Engineer: How does a binder cover a surface where oily side chains sit beside acidic ones, without burying charges that have no partner? That is the problem at this site on a Flavobacteriaceae toxin of the RelE/ParE family, from a type II toxin-antitoxin system.

The target sequence is: MEINFTTSANISFEDEIEFILRKWNLDEVEKFMNLVDDFVNNLSKNPYLGKKSNKRAIRVFVISKQTTVIYKVFDDINRIDVLYFWNNKRNPKDLKKYII

The starting nanobody is: QVQLVESGGGLVQAGGSLRLSCAVSGRTSSVQAVGWFRQAPGKEREFVATIRWLTGKALYADSVKGRFTISRDTAKNMVFLQMNSLKIEDTALYYCAVRVRLTSVGYSSPSGYEYWGQGTQVTVSS

The two are predicted to dock like this:
């Protein structure tokens, strides 16, 4: 299944890297990047890896303590859109627009 | 937009060494990785090595492991490929390339790299 990364996913990914670098170090950034690589590889094999949300076709997958990935599955065109890399320490009210 | 200029190619005897350089300019703030690829006449473009810009972690093609070393200087926006124990099979046009966005393709795929240099020729003779 084809995986696409939206502009918001790219921006939030960079924001997560900057957060990790400020809070910890480059070794932790490398670990995070490896977790994302593993997620992408696993998602290509199993589009339903993440849990269902209240919003149709939207799924969430916790890749680490700090980060949850939000993605959408388009079964009819065999495509997955990764929508956002959510920082788990943010106000959960801000998450509503992605999953409700 | 990112611009890339390779240098350091040339003619070298088998068993010799050569160091390639790649100057990266333009919008460098979004660079995620810089890779080296090579293309021999009549063959597909082949992965050689890549380096994650921020962390400095490197990945190598099996055919060059132990012989080639990729490095970067983030202050000078330079990437280097030190090539040792060169073989006739290493003869190719060598390109540097820049990856600036997340993609589903791995770091060894040319399709994951959005900006490319013109290439520098490496010729290994017996």
């Amino acid at each position: 299944m084809e995986i696409n990364f939206t502009t918001s996913a790219n921006i939030s990914f960079e924001d997560e890297i900057e957060f990790i670098l400020r809070k910890w170090n480059l070794d932790e950034v490398e670990k995070f990047m490896n977790l994302v690589d593993d997620f992408v590889n696993n998602l290509s094999k199993n589009p339903y890896l993440g849990k269902k949300s209240n919003k149709r076709a939207i799924r969430v997958f916790v890749i680490s303590k700090q980060t949850t990935v939000i993605y959408k599955v388009f079964d009819d065109i065999n495509r997955i859109d990764v929508l956002y890399f959510w920082n788990n320490k943010r106000n959960p009210k801000d998450l509503k627009k992605y999953i409700i | 937009q990112v611009q890339l200029v390779e240098s350091g190619g040339g003619l070298v005897q088998a068993g010799g060494s050569l160091r390639l350089s790649c100057a990266v300019s333009g919008r460098t703030s979004s660079v995620q990785a810089v890779g080296w690829f090579r293309q021999a006449p009549g063959k597909e473009r082949e992965f050689v090595a890549t380096i994650r810009w921020l962390t400095g972690k490197a990945l190598y093609a099996d055919s060059v492991k132990g012989r080639f070393t990729i490095s970067r200087d983030t202050a000078k926006n330079m990437v280097f490929l030190q090539m040792n124990s060169l073989k006739i099979e290493d003869t190719a046009l060598y390109y540097c390339a820049v990856r600036v966005r997340l993609t589903s393709v791995g770091y060894s795929s040319p399709s994951g790299y959005e900006y490319w240099g013109q290439g520098t020729q490496v010729t290994v003779s017996s």

Analyst: All structures and binding effects here come from a prediction model, not from laboratory measurement. Numbering runs sequentially along each chain, without an antibody scheme.

In the binder's CDR2 loop, Arg52, Thr55 and Lys57 gather around target Glu30, while Leu54 meets target Leu21 and Leu26. In CDR3, Leu102 lies among target phenylalanines and Ser104 rests against target Ile3.

Engineer: What does Arg101 to Leu do in the binder's CDR3?

Analyst: The arginine only grazes target Phe5, Thr7 and Asn10. Predicted affinity is higher with leucine, and this becomes the current lead. Leu101 just brushes Asn10, but its neighbour Leu102 now packs against that residue. Removing a long, charged side chain may let the loop settle.

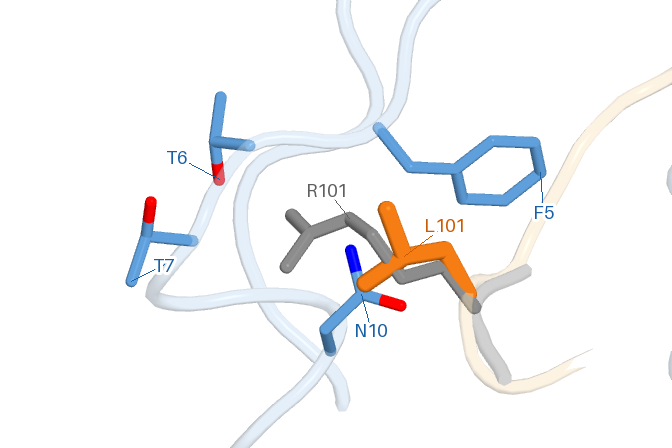
Arg101 to Leu, with the old side chain gray, the new one orange, and target Phe5, Thr6, Thr7 and Asn10 blue. Dashes in these pictures mark polar contacts in a single prediction; the text follows the consensus of the predictions, so the two can differ.

Engineer: And Val105 to Glu, in the same loop?

Analyst: Val105 has no lasting contact with the target. Predicted binding is essentially unchanged, so the current lead stays. Glutamate finds no partner either, which probably explains why the charge matters little.

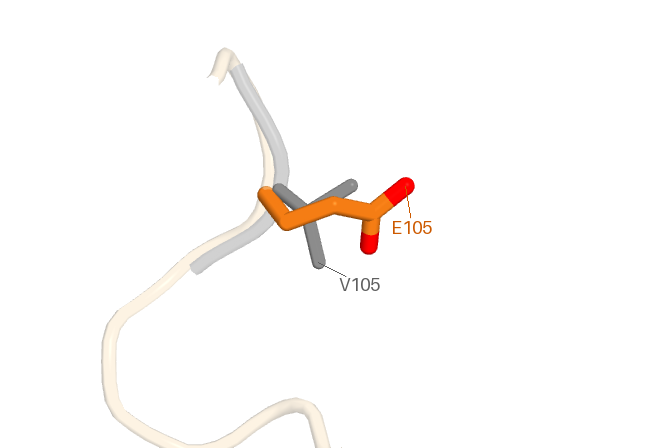
Val105 to Glu, with no target residue near enough to draw.

Engineer: What about Leu102 to His?

Analyst: This leucine nestles against target Phe5, Asn10, Phe13 and Phe85, with a backbone hydrogen bond to Asn10. The variant is far less likely to bind, by the model. It cannot be placed reliably on the target, and a polar imidazole plausibly makes a poor match for that oily cluster.

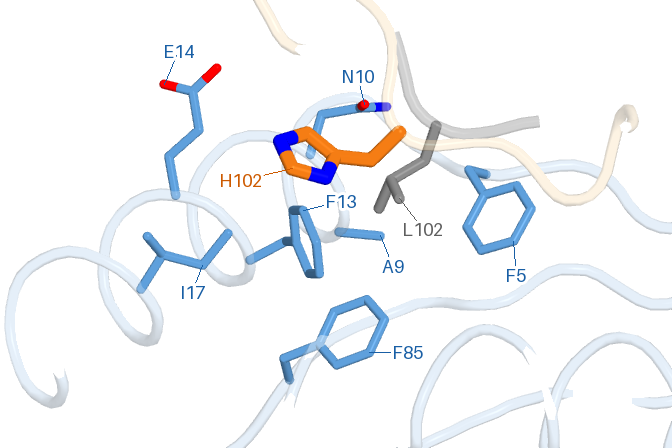
Leu102 to His, laid onto the earlier pose, near target Phe5, Asn10, Phe13 and Phe85.

Engineer: This round pairs Leu54 to Phe in CDR2 with Tyr107 to Trp in CDR3. What happens?

Analyst: Leu54 leans on target Leu21 and Leu26, while Tyr107 skims target Met33 and Asp37. Together the substitutions are predicted to be very damaging.

The binder shifts, with Phe54 against target Ile17, Leu26, Val29 and Met33, and Trp107 making no stable contact. Hydrogen bonds appear from binder Ser29 to target Glu18 and from binder Ser104 to the backbone of target Ile3. However, binder Arg52 loses its Glu30 salt bridge, Met33 packing and Asn34 hydrogen bond. Extra bulk may displace that network, though neither substitution can be blamed alone.

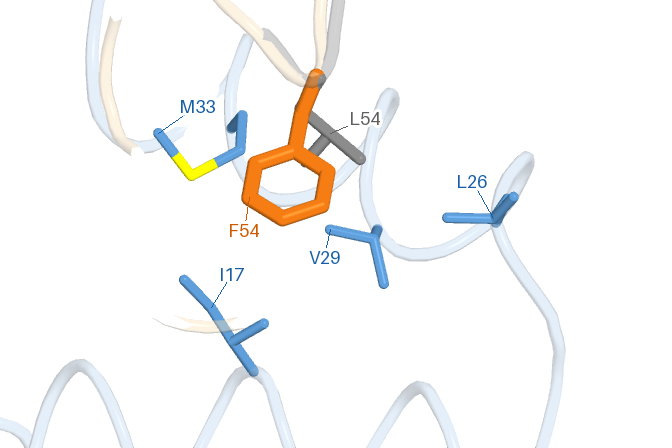
Leu54 to Phe, with the old binder laid onto the new pose, near target Ile17, Leu26, Val29 and Met33.

Engineer: How does Tyr107 to Asp fare?

Analyst: The tyrosine has only those light contacts with target Met33 and Asp37. Predicted binding is sharply reduced, and no dependable pose emerges. Repulsion from Asp37 could contribute, as could losing a ring that supports the loop.

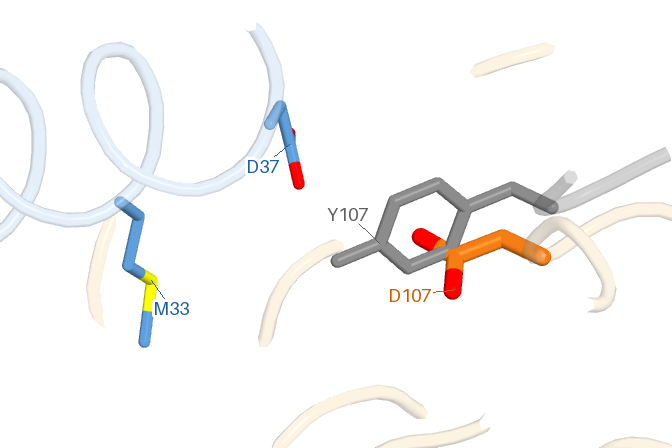
Tyr107 to Asp beside target Met33 and Asp37.

Engineer: Suppose Thr55 to Ile accompanies Tyr107 to Asp?

Analyst: In CDR2, Thr55 packs against target Glu30 and hydrogen-bonds to it, while Tyr107 borders Met33 and Asp37. Predicted affinity is much lower, with no clear docking arrangement. Isoleucine lacks threonine's hydroxyl, but Asp107 already causes a large drop alone, so this says little about position 55.

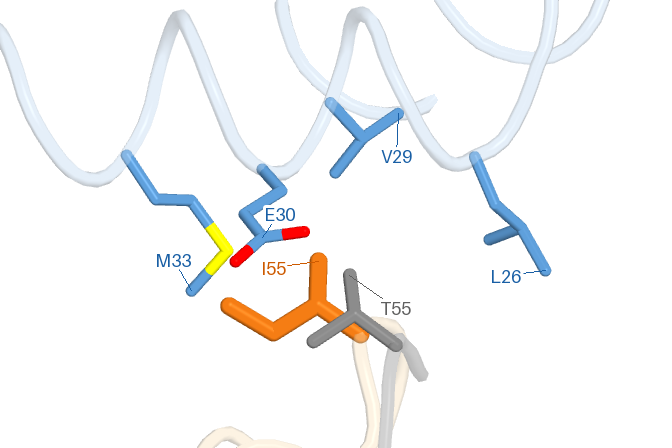
Thr55 to Ile near target Leu26, Val29, Glu30 and Met33.

Engineer: What follows from Ser111 to Leu?

Analyst: This CDR3 serine makes no persistent target contact. The variant is predicted to bind more weakly. Leucine makes none either, so the contacts do not explain the loss.

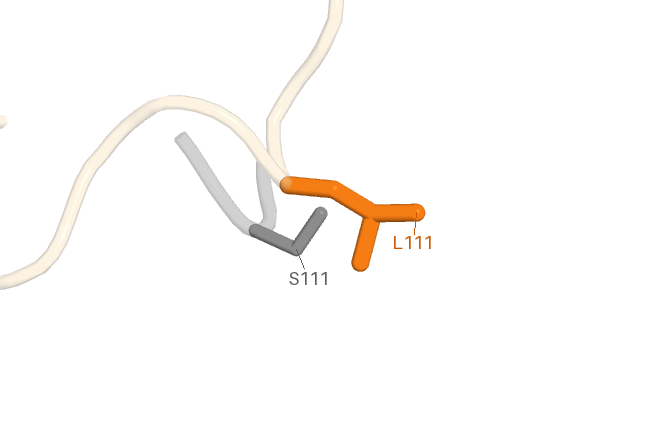
Ser111 to Leu, with no target residue within drawing range.

Engineer: And Thr103 to Leu?

Analyst: Thr103, also in CDR3, lightly touches target Phe5. By the model, binding becomes far less likely, and the binder's placement is uncertain. Leucine may be too large beside Leu102, or the loop may rely on threonine's branching and hydroxyl for its shape.

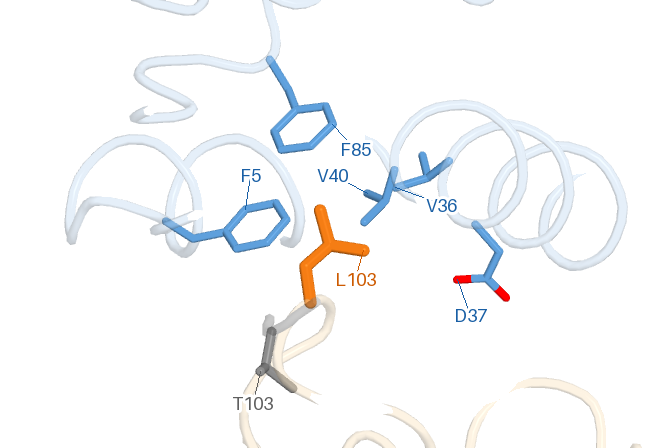
Thr103 to Leu, laid onto the earlier pose, near target Phe5, Val36, Asp37, Val40 and Phe85.

Engineer: Back in CDR2, what does Leu54 to Asn do?

Analyst: Leu54 sits against target Leu21 and Leu26. Predicted affinity is far lower with asparagine, and the model settles on no trustworthy pose. The two side chains are broadly similar in size, so the likely trouble is a polar amide facing hydrocarbon that offers it no hydrogen bonds.

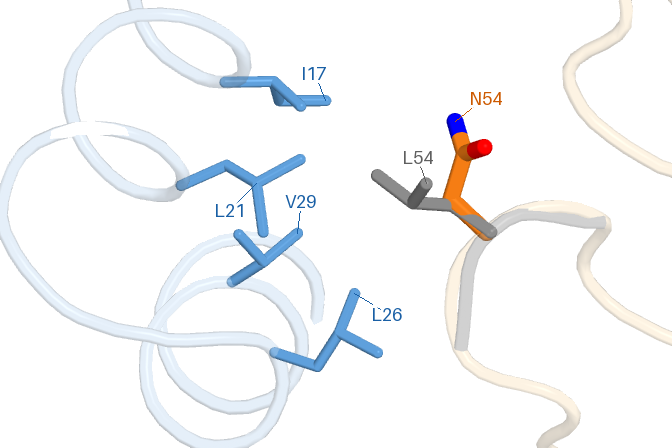
Leu54 to Asn, laid onto the earlier pose, near target Ile17, Leu21, Leu26 and Val29.

Engineer: How about Ser30 to Ala in CDR1?

Analyst: The serine has a glancing contact with target Glu14. Alanine is predicted to be tolerated, without a gain, so the current lead keeps serine. Ala30 has no consistent contact, suggesting that the original one contributes little.

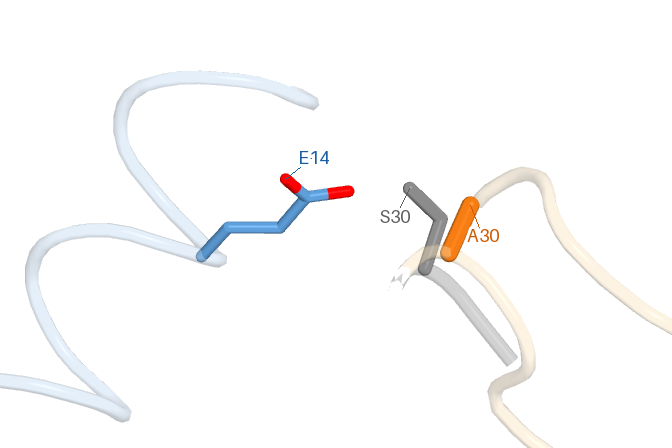
Ser30 to Ala near target Glu14.

Engineer: What is the prediction for Tyr107 to Ser?

Analyst: This removes the ring at the edge of target Met33 and Asp37. Predicted binding is greatly reduced, with no reliable pose. Serine is uncharged, so repulsion cannot explain both this and the aspartate result. Tyrosine more plausibly braces CDR3. Tryptophan might not fit that role either, although its round includes another substitution.

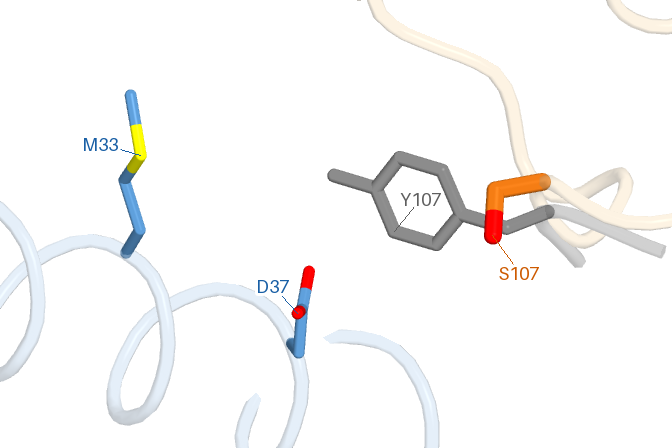
Tyr107 to Ser beside target Met33 and Asp37.

Engineer: And Arg52 to Ser, in CDR2?

Analyst: Arg52 forms salt bridges with target Glu30 and Asp37, hydrogen-bonds to Asn34, and lies along Glu30 and Met33. The substitution is predicted to be severely damaging. No convincing complex results, presumably because short, neutral serine can neither span that helix face nor balance its acids.

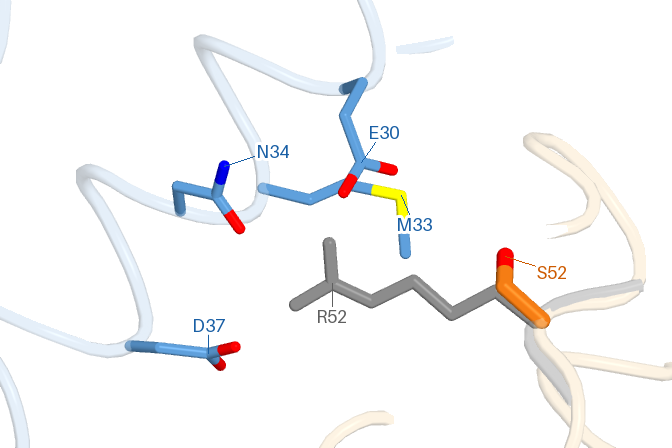
Arg52 to Ser, laid onto the earlier pose, near target Glu30, Met33, Asn34 and Asp37.

Engineer: What happens when Gln32 to Ile is combined with Val105 to Glu?

Analyst: Gln32 in CDR1 grazes target Phe13, while Val105 has no regular partner. This pair is predicted to bind more tightly, and both substitutions enter the current lead. Ile32 lightly touches target Phe13 and Met33, and Glu105 remains unengaged. Since Glu105 alone makes no evident difference, isoleucine probably supplies the gain by matching those nonpolar neighbours better than an amide does.

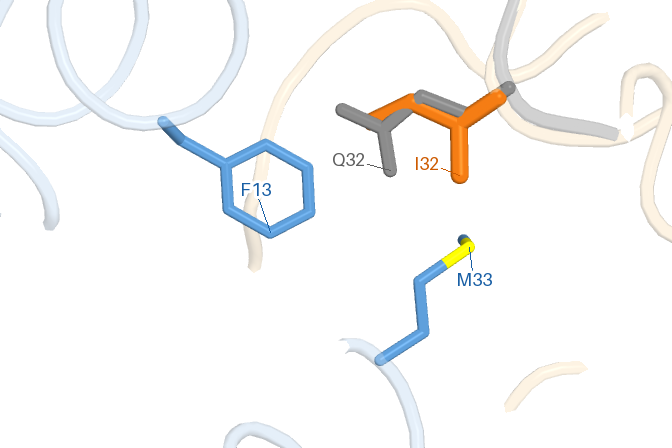
Gln32 to Ile near target Phe13 and Met33.

Engineer: How does Leu102 to Trp compare with that lead?

Analyst: Leucine still contacts target Phe5, Asn10, Phe13 and Phe85. With tryptophan, predicted affinity is much lower. The indole keeps Phe5 and Phe13 and reaches Val36 and Asp37, but gives up Phe85 and Asn10, including the backbone hydrogen bond. Taken with histidine, this suggests that the pocket needs leucine's size and shape as well as its hydrophobicity.

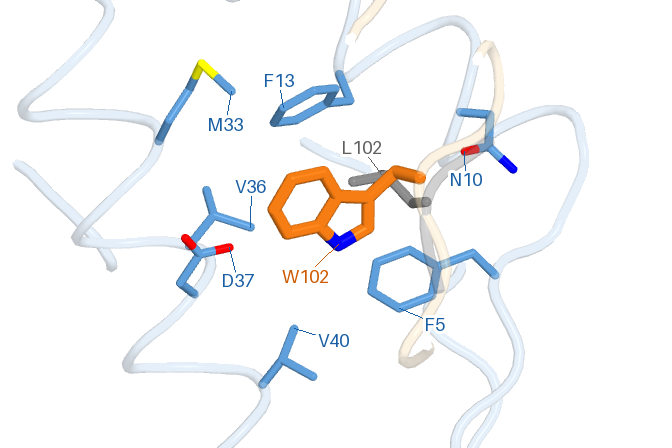
Leu102 to Trp among target residues including Phe5, Asn10, Phe13, Val36 and Asp37.

Engineer: What about Arg52 to His?

Analyst: The arginine links target Glu30 and Asp37 while contacting Met33 and Asn34. The variant is predicted to bind far more weakly, and its position on the target is unresolved. Histidine is shorter and mostly uncharged at neutral pH, so, like serine, it probably cannot bridge the two acids.

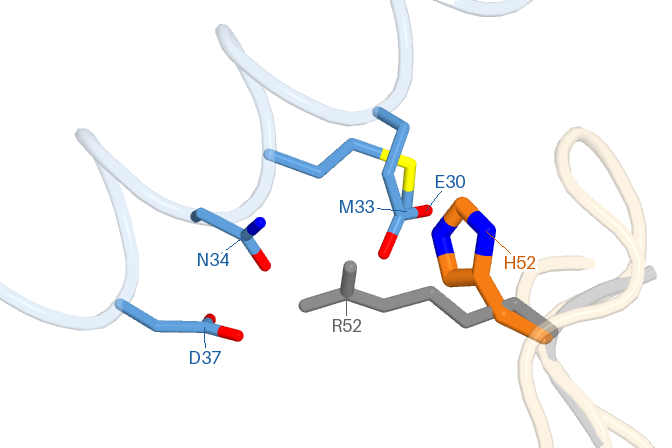
Arg52 to His, laid onto the earlier pose, near target Glu30, Met33, Asn34 and Asp37.

Engineer: And Glu114 to Asp, in CDR3?

Analyst: Glu114 has no sustained contact with the target. Predicted binding is improved, so Asp114 joins the current lead. It has no such contact either, leaving the gain unexplained by the interface.

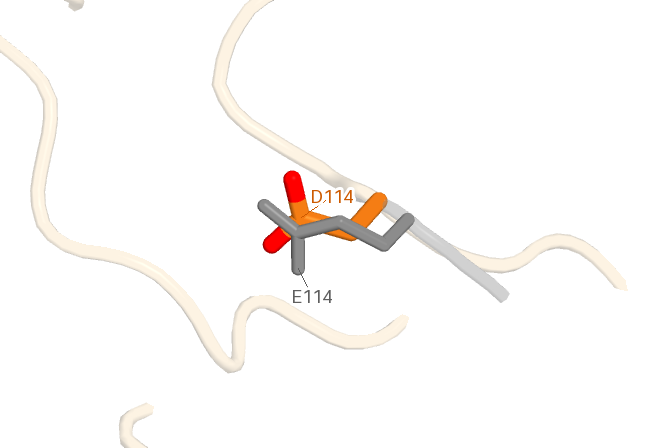
Glu114 to Asp, with no target residue close enough to show.

Engineer: What comes of Val100 to Ile together with Leu102 to His?

Analyst: In CDR3, Val100 brushes target Asn10, and Leu102 occupies the phenylalanine cluster beside it. The model makes this variant much less likely to bind and gives it no secure pose. His102 alone causes a large loss in an earlier lead, so it is the probable cause, and the effect of Ile100 remains unknown.

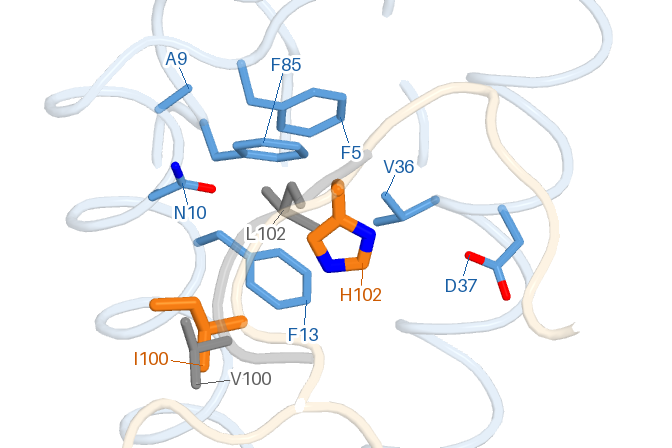
Leu102 to His and Val100 to Ile near target residues including Phe5, Asn10, Phe13 and Phe85.

Engineer: Which design comes out best overall?

Analyst: The one carrying Gln32 to Ile, Arg101 to Leu, Val105 to Glu and Glu114 to Asp. Its predicted affinity is far higher than the starting nanobody's, and its interface is modelled with confidence, with Ile32 now packed against target Phe13.

Its sequence is: QVQLVESGGGLVQAGGSLRLSCAVSGRTSSVIAVGWFRQAPGKEREFVATIRWLTGKALYADSVKGRFTISRDTAKNMVFLQMNSLKIEDTALYYCAVRVLLTSEGYSSPSGYDYWGQGTQVTVSS

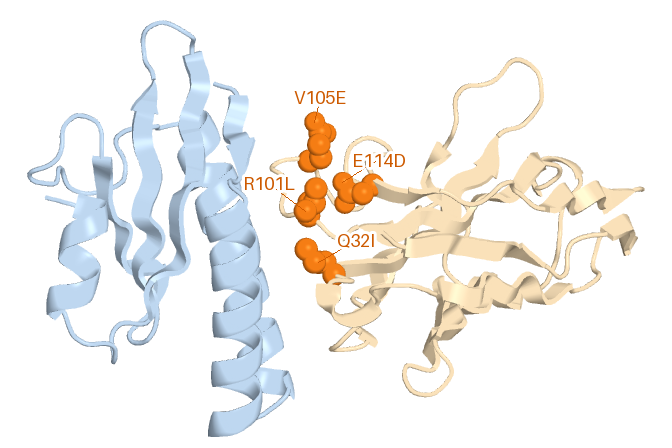
The whole final complex, with the target pale blue, the binder pale orange, and side chains that differ from the start as orange spheres.

Engineer: So what does this target want from a binder?

Analyst: The predictions favor a charged anchor flanked by well-fitted hydrophobic ones. Binder position 52 calls for arginine, with the reach and charge to join target Glu30 and Asp37. Position 102 calls for leucine among target Phe5, Phe13 and Phe85, with its backbone bonded to Asn10. Position 54 suits leucine against target Leu21 and Leu26. Binder Thr55, Lys57 and Ser104 add contacts whose individual value is untested.

Around that core, the model prefers nonpolar Ile32 and Leu101 and, for unclear reasons, Asp114. It also favors keeping Thr103, Tyr107 and Ser111, so sparse contact does not mean that a position is free to change. The predictions argue against shortening Arg52, putting polar side chains at the hydrophobic anchors, or adding bulk at positions 102 and 103.